The target is a bacterial pyruvate/ketoisovalerate oxidoreductase catalytic domain-containing protein.

Target sequence: MERKDANKGELLIAGIGGWGIVTIGDMLAKAALKEFENVAWFPSYATMMRGGESECCVMFSHKRISSPVIYRSSCVMVLGASRIPDFENRVKPGGLMLIESTGMNEGNKVKRNDADIRYVSAIEEATKLGSIMNTNLVMLGAYVAASGLISKESILEEINSRFAGKGKHKIVSACNEAFLAGLKLTQQQA

Starting minibinder sequence: EKKKYNIDMGKFFPGMAEFFKEEYGLTFEEVVKAEDEELWKKAFKMILENEKLSEEDKYLLKRFL

A model of the two together, with the target as the first chain:
């Protein structure tokens, strides 16, 4: 598997309704601005055509970004195994695919040997931490650990900045905990 | 210093989608699949020429050119 170019990153995030993919895409894009000259964030396009299905795209680079959204990506994240058929061929050869897999059937596993496919029980982990609503943050942690393209500190700063100033320290704590758990889970798989 | 420019491209989606349909007969999905840098440049030039834009939006769009 070819290592990603450390000068750029691309993340295509697929989800189903209620999983907050736009929230973590926004967090990643804003964190990437701390480290990269150019960032493009496309939070939603052509969504809601089928049952609240959604996708969004984050791109960051030290060089010019040629388009705001891409079809094939070096990294694909899937929250909702039902999205796998539409997205399994959108990860580039040599790329990374992160799949939320709590309760997933063996028949739904991706059959590719030319990409790094990682299954993350993020719903299970977020539930253990007390809030299934933070599943998206567990997946973001997994992305940071697996990709190595964005520092965890940039994400933690963005979480703090997003909720600062209204006594929301419990929210920041819970978000940090979920994010760091995802990061730790993925490091253990290395 | 941290840059404070708007990075959200979603607000341009309706204008881009209409441009690609009217000028090229292409859906937005077809354009994304084509991975054609020149189509994106043409869309961004059209937006810069024909829409009332904040200076932050102009700066953002010009970075794709």
């Amino acid at each position: 598997m070819e290592r990603k170019d450390a000068n750029k990153g691309e993340l295509l995030i697929a989800g189903i309704g209620g999983w907050g993919i736009v929230t973590i895409g926004d967090m990643l894009a804003k964190a990437a601005l701390k480290e990269f000259e150019n960032v493009a964030w496309f939070p939603s396009y052509a969504t809601m055509m089928r049952g609240g299905e959604s996708e969004c795209c984050v791109m960051f680079s030290h060089k010019r970004i040629s388009s705001p959204v891409i079809y094939r990506s070096s990294c694909v994240m899937v929250l909702g195994a039902s999205r796998i058929p539409d997205f399994e061929n959108r990860v580039k050869p040599g790329g990374l695919m992160l799949i939320e897999s709590t309760g997933m059937n063996e028949g739904n596993k991706v059959k590719r040997n030319d990409a790094d496919i990682r299954y993350v029980s993020a719903i299970e982990e977020a539930t253990k931490l007390g809030s299934i609503m933070n599943t998206n943050l567990v997946m973001l942690g997994a992305y940071v650990a697996a990709s190595g393209l964005i520092s965890k500190e940039s994400i933690l700063e963005e979480i703090n900045s997003r909720f600062a100033g209204k006594g929301k320290h419990k929210i920041v704590s819970a978000c940090n905990e979920a994010f760091l758990a995802g990061l730790k889970l993925t490091q253990q798989q290395a | 210093e941290k840059k404070k420019y708007n990075i959200d491209m979603g607000k341009f989606f309706p204008g881009m989608a209409e441009f690609f349909k009217e000028e090229y007969g292409l859906t937005f999905e077809e354009v994304v699949k084509a991975e054609d840098e020149e189509l994106w440049k043409k869309a961004f030039k059209m937006i810069l020429e024909n829409e009332k834009l904040s200076e932050e939006d102009k700066y953002l769009l010009k970075r794709f050119l």

All structures and binding outcomes here are computed predictions, and none has been measured in an experiment.

The first candidate carries N6->L in the binder's strand, which is predicted to strongly disfavor binding to the target. Binder N6 has no stable partner on the target, and with leucine in its place the binder cannot be positioned reliably. The contacts do not explain the drop. The starting design remains the current lead.

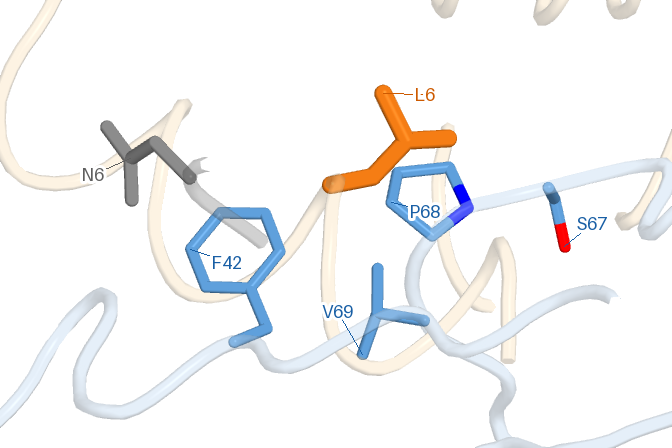
N6->L laid onto the starting pose, with target F42, S67, P68 and V69; in close-ups the old side chain is gray, the new one orange and the target's residues blue. Only one of the repeated predictions is pictured each time, with dashes for its possible hydrogen bonds; the discussion ignores those that don't recur across predictions.

Once E35->D + E37->D + F64->R is in the sequence, predicted affinity is far lower. In the current lead, binder E37 in helix 3 forms a salt bridge with target R64, while binder F64 in helix 4 rests against target A40, I65, S67 and P68. Binder E35, in a loop, only grazes target Y71 and R72. The candidate has no dependable bound arrangement. A shorter acid may miss the salt bridge, and arginine may suit the largely nonpolar patch poorly, but these effects cannot be separated.

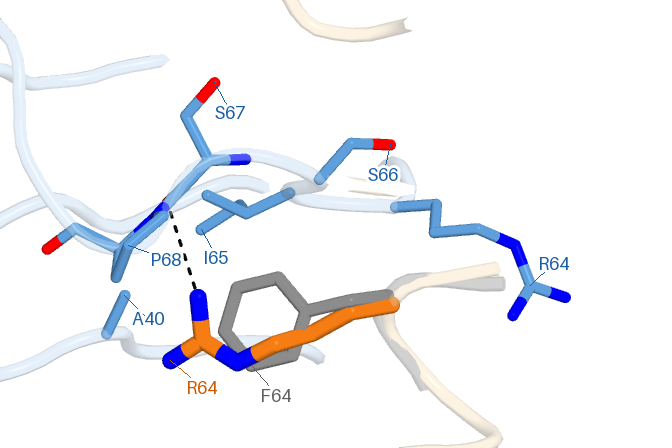
F64->R with target A40, R64, I65, S66, S67 and P68.

The D8->N change in the strand is predicted to help binding. Both side chains lie against target W41 and P43, so the main difference is the loss of a negative charge, which plausibly makes it easier to sit beside these rings. Elsewhere, binder F13 gains contact with target M48, and binder V32 with target Y45. This candidate becomes the current lead.

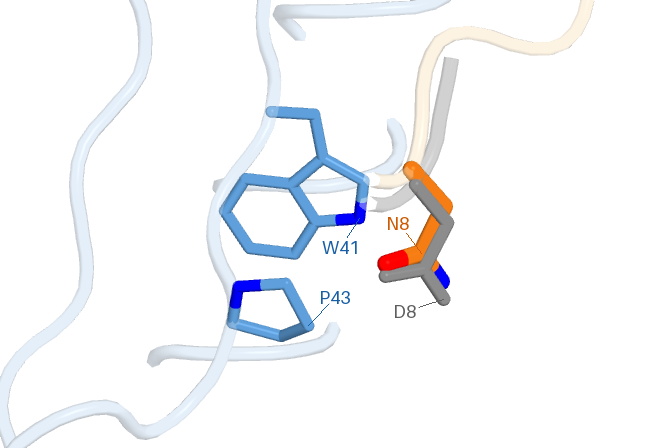
D8->N with target W41 and P43.

The N6->L + F13->G + E37->P variant is expected to bind the target more tightly than the current lead. Binder L6 reaches target L33 and V39, nonpolar partners that the asparagine did not engage, and binder K4 gains hydrogen bonds to the backbone of target L33 and K34. There are losses too. Glycine in helix 1 gives up the ring that met target F42, M48 and M49, proline removes the salt bridge to target R64, and binder I7 loses some packing. All three mutations are carried forward, with none individually credited. Since N6->L alone fares badly in the starting design, its effect appears to depend on the surrounding sequence.

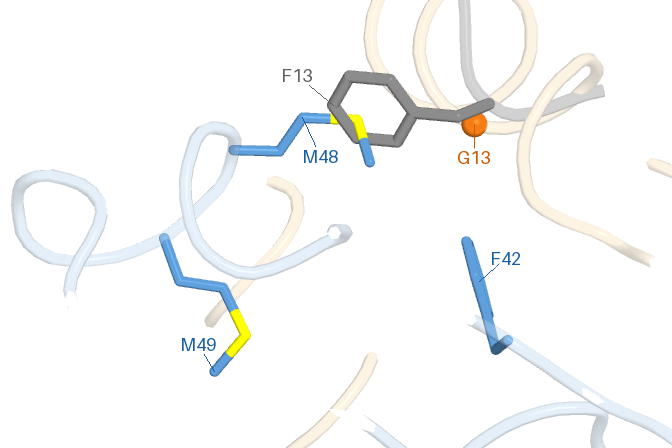
F13->G with target F42, M48 and M49.

L6->I + G13->L + E29->A within the binding region is predicted to strongly disfavor binding. Binder I6 keeps target L33 and V39 and adds A29, K30 and W41, while binder L13 meets target F42, Y45 and M48 where glycine offered little. In helix 2, alanine keeps the glutamate's contact with target M49 but loses R50. Backbone hydrogen bonding also suffers, between binder K4 and target K34 and between binder Y5 and target E37. Added side-chain contact may not make up for weakened strand pairing, and the current lead stays.

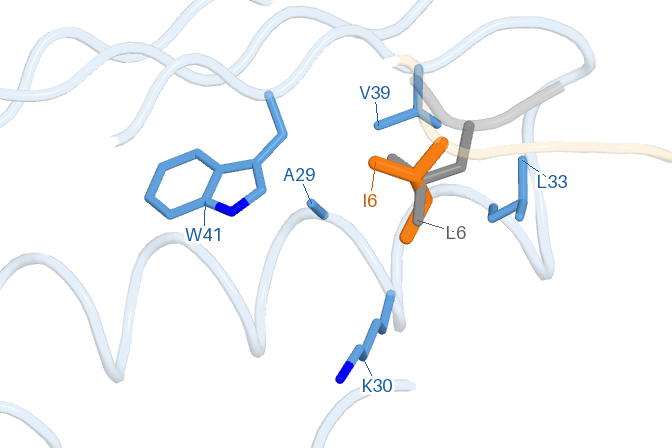
L6->I with target A29, K30, L33, V39 and W41.

With L6->A + K33->F + E35->I in the sequence, computed affinity is much lower. In the current lead, binder L6 covers target L33 and V39, binder K33 in helix 2 lies against target Y71, and binder E35 hydrogen-bonds to the backbone of target Y71 and R72. No reliable complex emerges for the candidate. Alanine would offer less nonpolar surface and isoleucine cannot make the glutamate's side-chain hydrogen bonds, though any of the three mutations could be responsible.

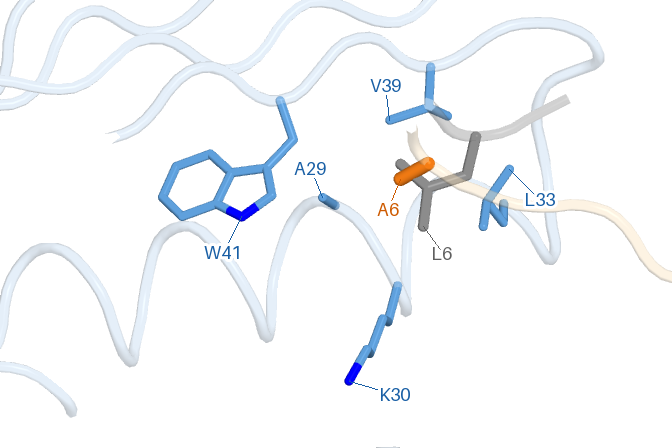
L6->A with target A29, K30, L33, V39 and W41.

The M9->F change, in the loop after the binder's strand, helps predicted binding. Phenylalanine keeps the methionine's backbone hydrogen bond with target W41 and its contacts with target F42 and P68, and it also reaches target A40. A broad, rigid ring probably fills this nonpolar site better than a flexible chain does. Binder L6 additionally picks up target K30, and F9 joins the current lead.

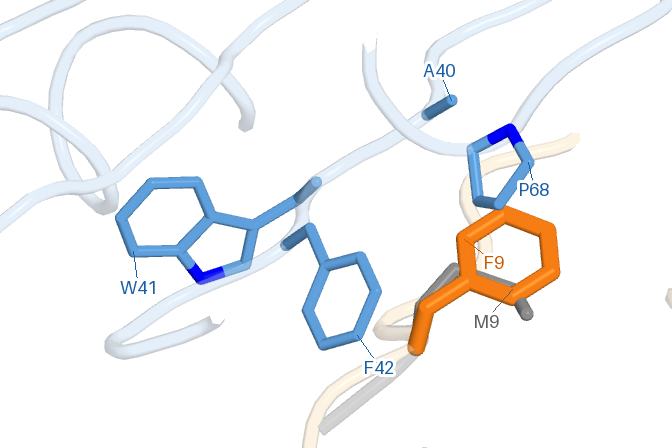
M9->F with target A40, W41, F42 and P68.

The E1->M + F9->Y + L48->I variant is modelled to bind about as tightly as the current lead. Binder position 1, at the chain's start, and position 48, in helix 3, make no lasting contact with the target before or after. Tyrosine preserves the ring contacts with target A40, F42 and P68 and the backbone bond to target W41. These mutations are not kept.

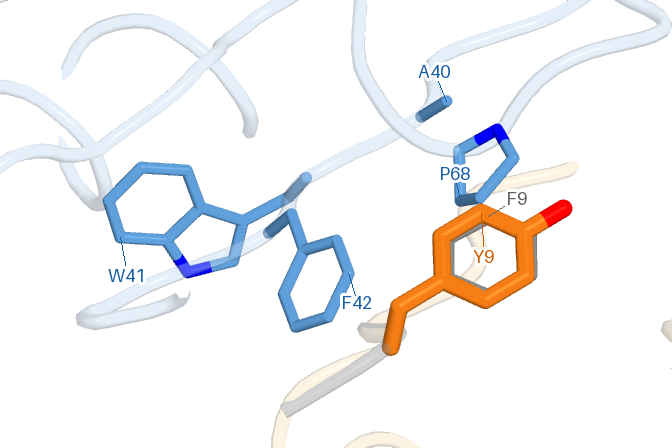
F9->Y with target A40, W41, F42 and P68.

F9->Y alone, within the binding region, has a neutral influence on predicted binding. The ring again meets the same target residues, so the added hydroxyl seems tolerated without being useful. Nearby contacts rearrange: target A40 gains binder I7 and loses binder F64, and the salt bridge from binder R63 to target E37 disappears. The current lead keeps F9.

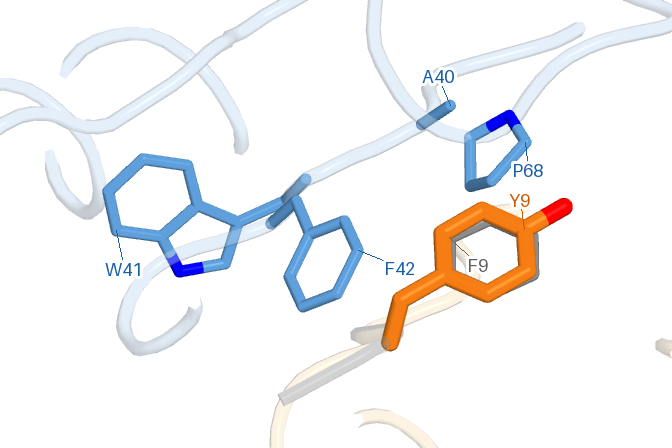
The single mutation F9->Y with target A40, W41, F42 and P68.

Once F28->W is in helix 2, affinity is expected to be lower. Binder F28 sits among target F42, M48 and M49. Tryptophan keeps target F42 but trades the methionines for Y45 and T47, adding a hydrogen bond to the backbone of target Y45. Binder P14 and A17 also lose target M48, and binder E29 loses target M49. The larger ring seems to disturb packing around the methionines by more than the new bonding repays, and F28 stays.

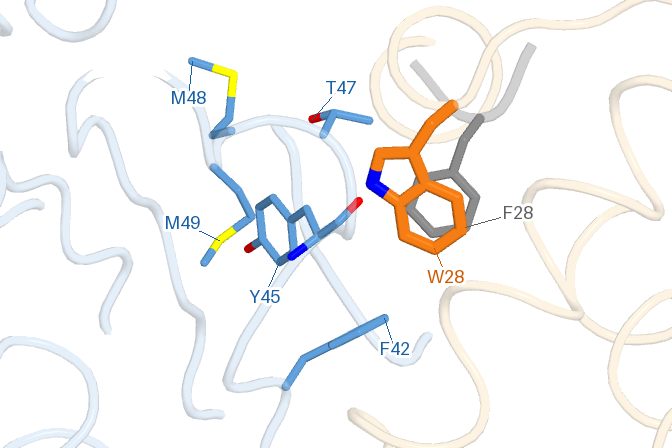
F28->W with target F42, Y45, T47, M48 and M49.

The M16->R change in helix 1 is predicted to hurt binding badly. Both side chains touch target F42, but arginine brings a charge to a nonpolar cluster that includes binder F9 and F28, and shielding that charge from water is probably costly. Binder P14 also loses target M48, and binder L6 loses target A29 and K30. The current lead retains M16.

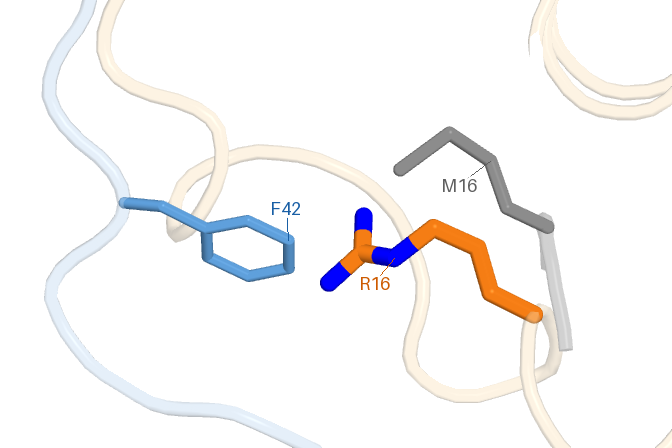
M16->R with target F42.

The E1->M + L6->F + F12->L variant is computed to bind less tightly than the current lead. At binder position 6, phenylalanine keeps target A29, L33 and V39 and exchanges K30 for W41, while binder R63 loses its salt bridge to target E37. Binder positions 1 and 12 have no persistent target contact in either form. The ring may be too bulky for its site, or F12 in helix 1 may support the binder's own fold; this candidate cannot tell us which, and it is set aside.

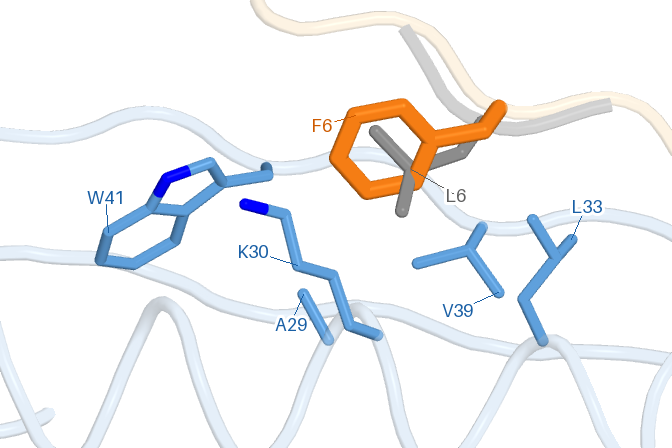
L6->F with target A29, K30, L33, V39 and W41.

E22->K in helix 1 is predicted to have a neutral influence on binding. Neither side chain engages the target, which probably explains why reversing the charge matters so little. Binder E29 gains a salt bridge with target R50 and binder F28 gains target Y45, without a clear benefit. The current lead is unchanged.

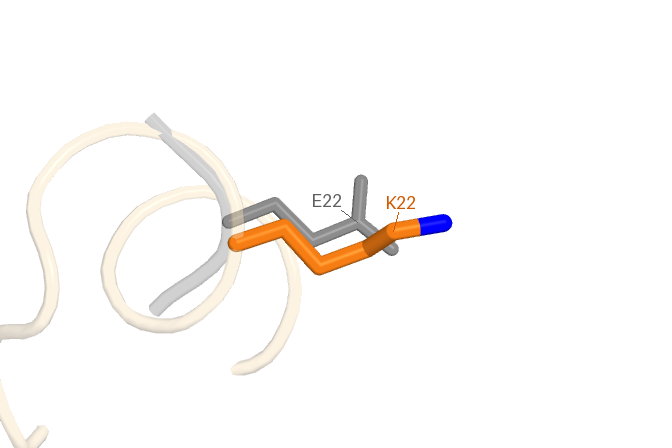
E22->K, with no target residue near enough to be drawn.

With F64->V in helix 4, modelled affinity is lower. Binder F64 lies against target A40 and I65 and makes a backbone hydrogen bond to target R64, whereas valine only brushes target R64 and I65. Its neighbors lose contacts as well: binder R63 its salt bridge with target E37, and binder L65 its backbone bond to target R64. The large ring appears to anchor this end of the binder, and it is retained.

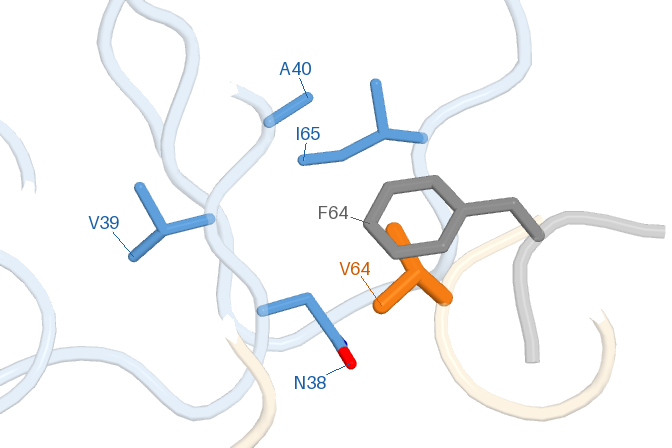
F64->V with target N38, V39, A40 and I65.

The F9->G change greatly hurts predicted binding. Without the ring, this binder loop position loses its packing against target A40, F42 and P68, apart from a faint touch on F42, and the backbone bond to target W41 goes too. The binder shifts on the target, with its L6 losing target A29 and K30 and its N8 losing target P43. A large side chain here probably holds the neighboring strand in place, and F9 stays.

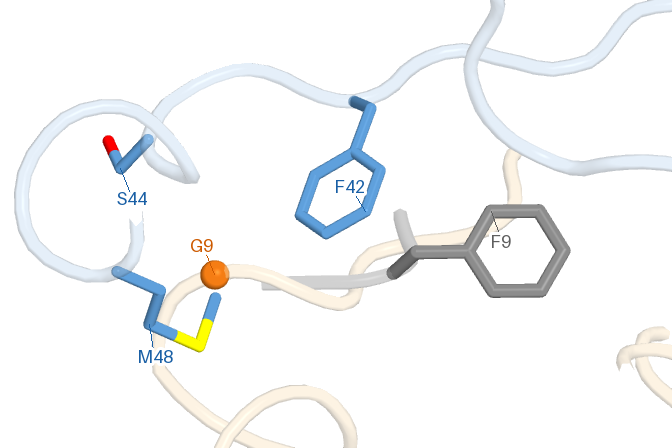
F9->G with target F42, S44 and M48, the old binder laid onto the new pose.

The K4->E + F44->I + R63->L variant is predicted to bind far less tightly than the current lead. In the binder's opening loop, glutamate still touches target L33 but cannot donate the lysine's hydrogen bonds to the backbone of target L33 and K34. Isoleucine in helix 3 loses the ring's contact with target P68. Leucine in helix 4 gives up the salt bridge to target E37 and the hydrogen bond to target N38, making only a backbone bond to target R64. Binder Y5 also loses its backbone pairing with target E37 and V39. With several sites disturbed together, no single mutation can be blamed.

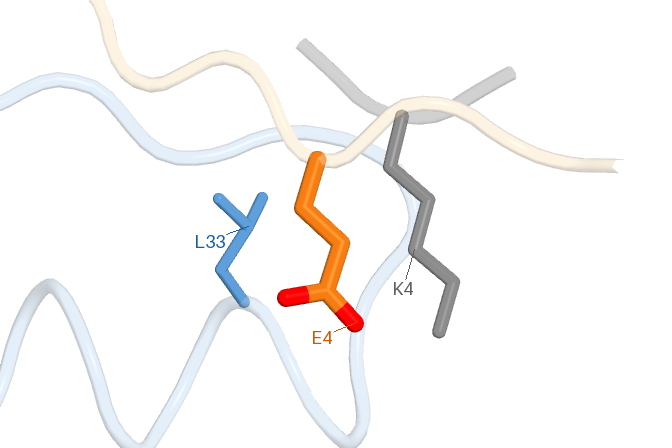
K4->E with target L33, the old binder laid onto the new pose.

The best design overall is the one that emerges from the M9->F candidate. It carries N6->L + D8->N + M9->F + F13->G + E37->P, has a confidently modelled interface, and is predicted to bind far better than the start.

Final sequence: EKKKYLINFGKFGPGMAEFFKEEYGLTFEEVVKAEDPELWKKAFKMILENEKLSEEDKYLLKRFL

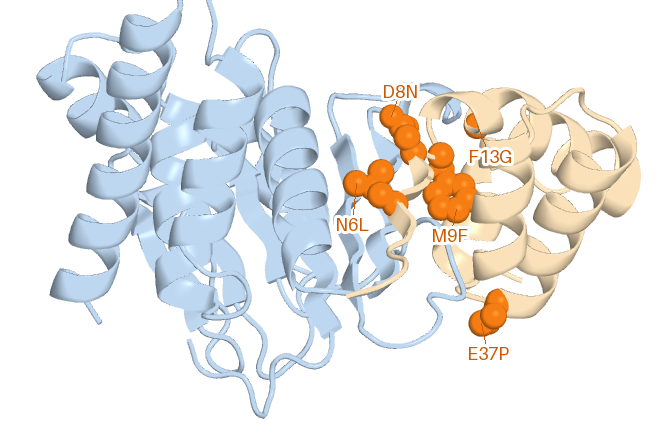
The whole final complex, with the target pale blue, the binder pale orange and the side chains that differ from the start as orange spheres.

Against this target, the predictions favor a binder whose Y5, I7 and F9 pair through their backbones with target E37, V39 and W41. Along that stretch, they prefer neutral asparagine to aspartate at binder position 8, and phenylalanine or tyrosine at position 9 to cover target A40, F42 and P68. Leucine at binder position 6 fits against target L33 and V39, although it appears in an improvement only alongside N8, G13 and P37.

Beyond the strand, the predictions favor nonpolar binder M16 against target F42, binder F28 among target F42, M48 and M49, and binder F64 against target A40 and I65. Binder V32, W40 and F44 cover the target loop from S67 to Y71, while binder K4, E35 and R63 supply polar links, though none of these is tested alone. The changes they disfavor most clearly are removing the side chain at binder position 9, putting arginine at 16, enlarging the ring at 28 and shrinking the side chain at 64. Candidates that lose backbone pairing with the target strand are also predicted to fare poorly, even when they gain side-chain contacts.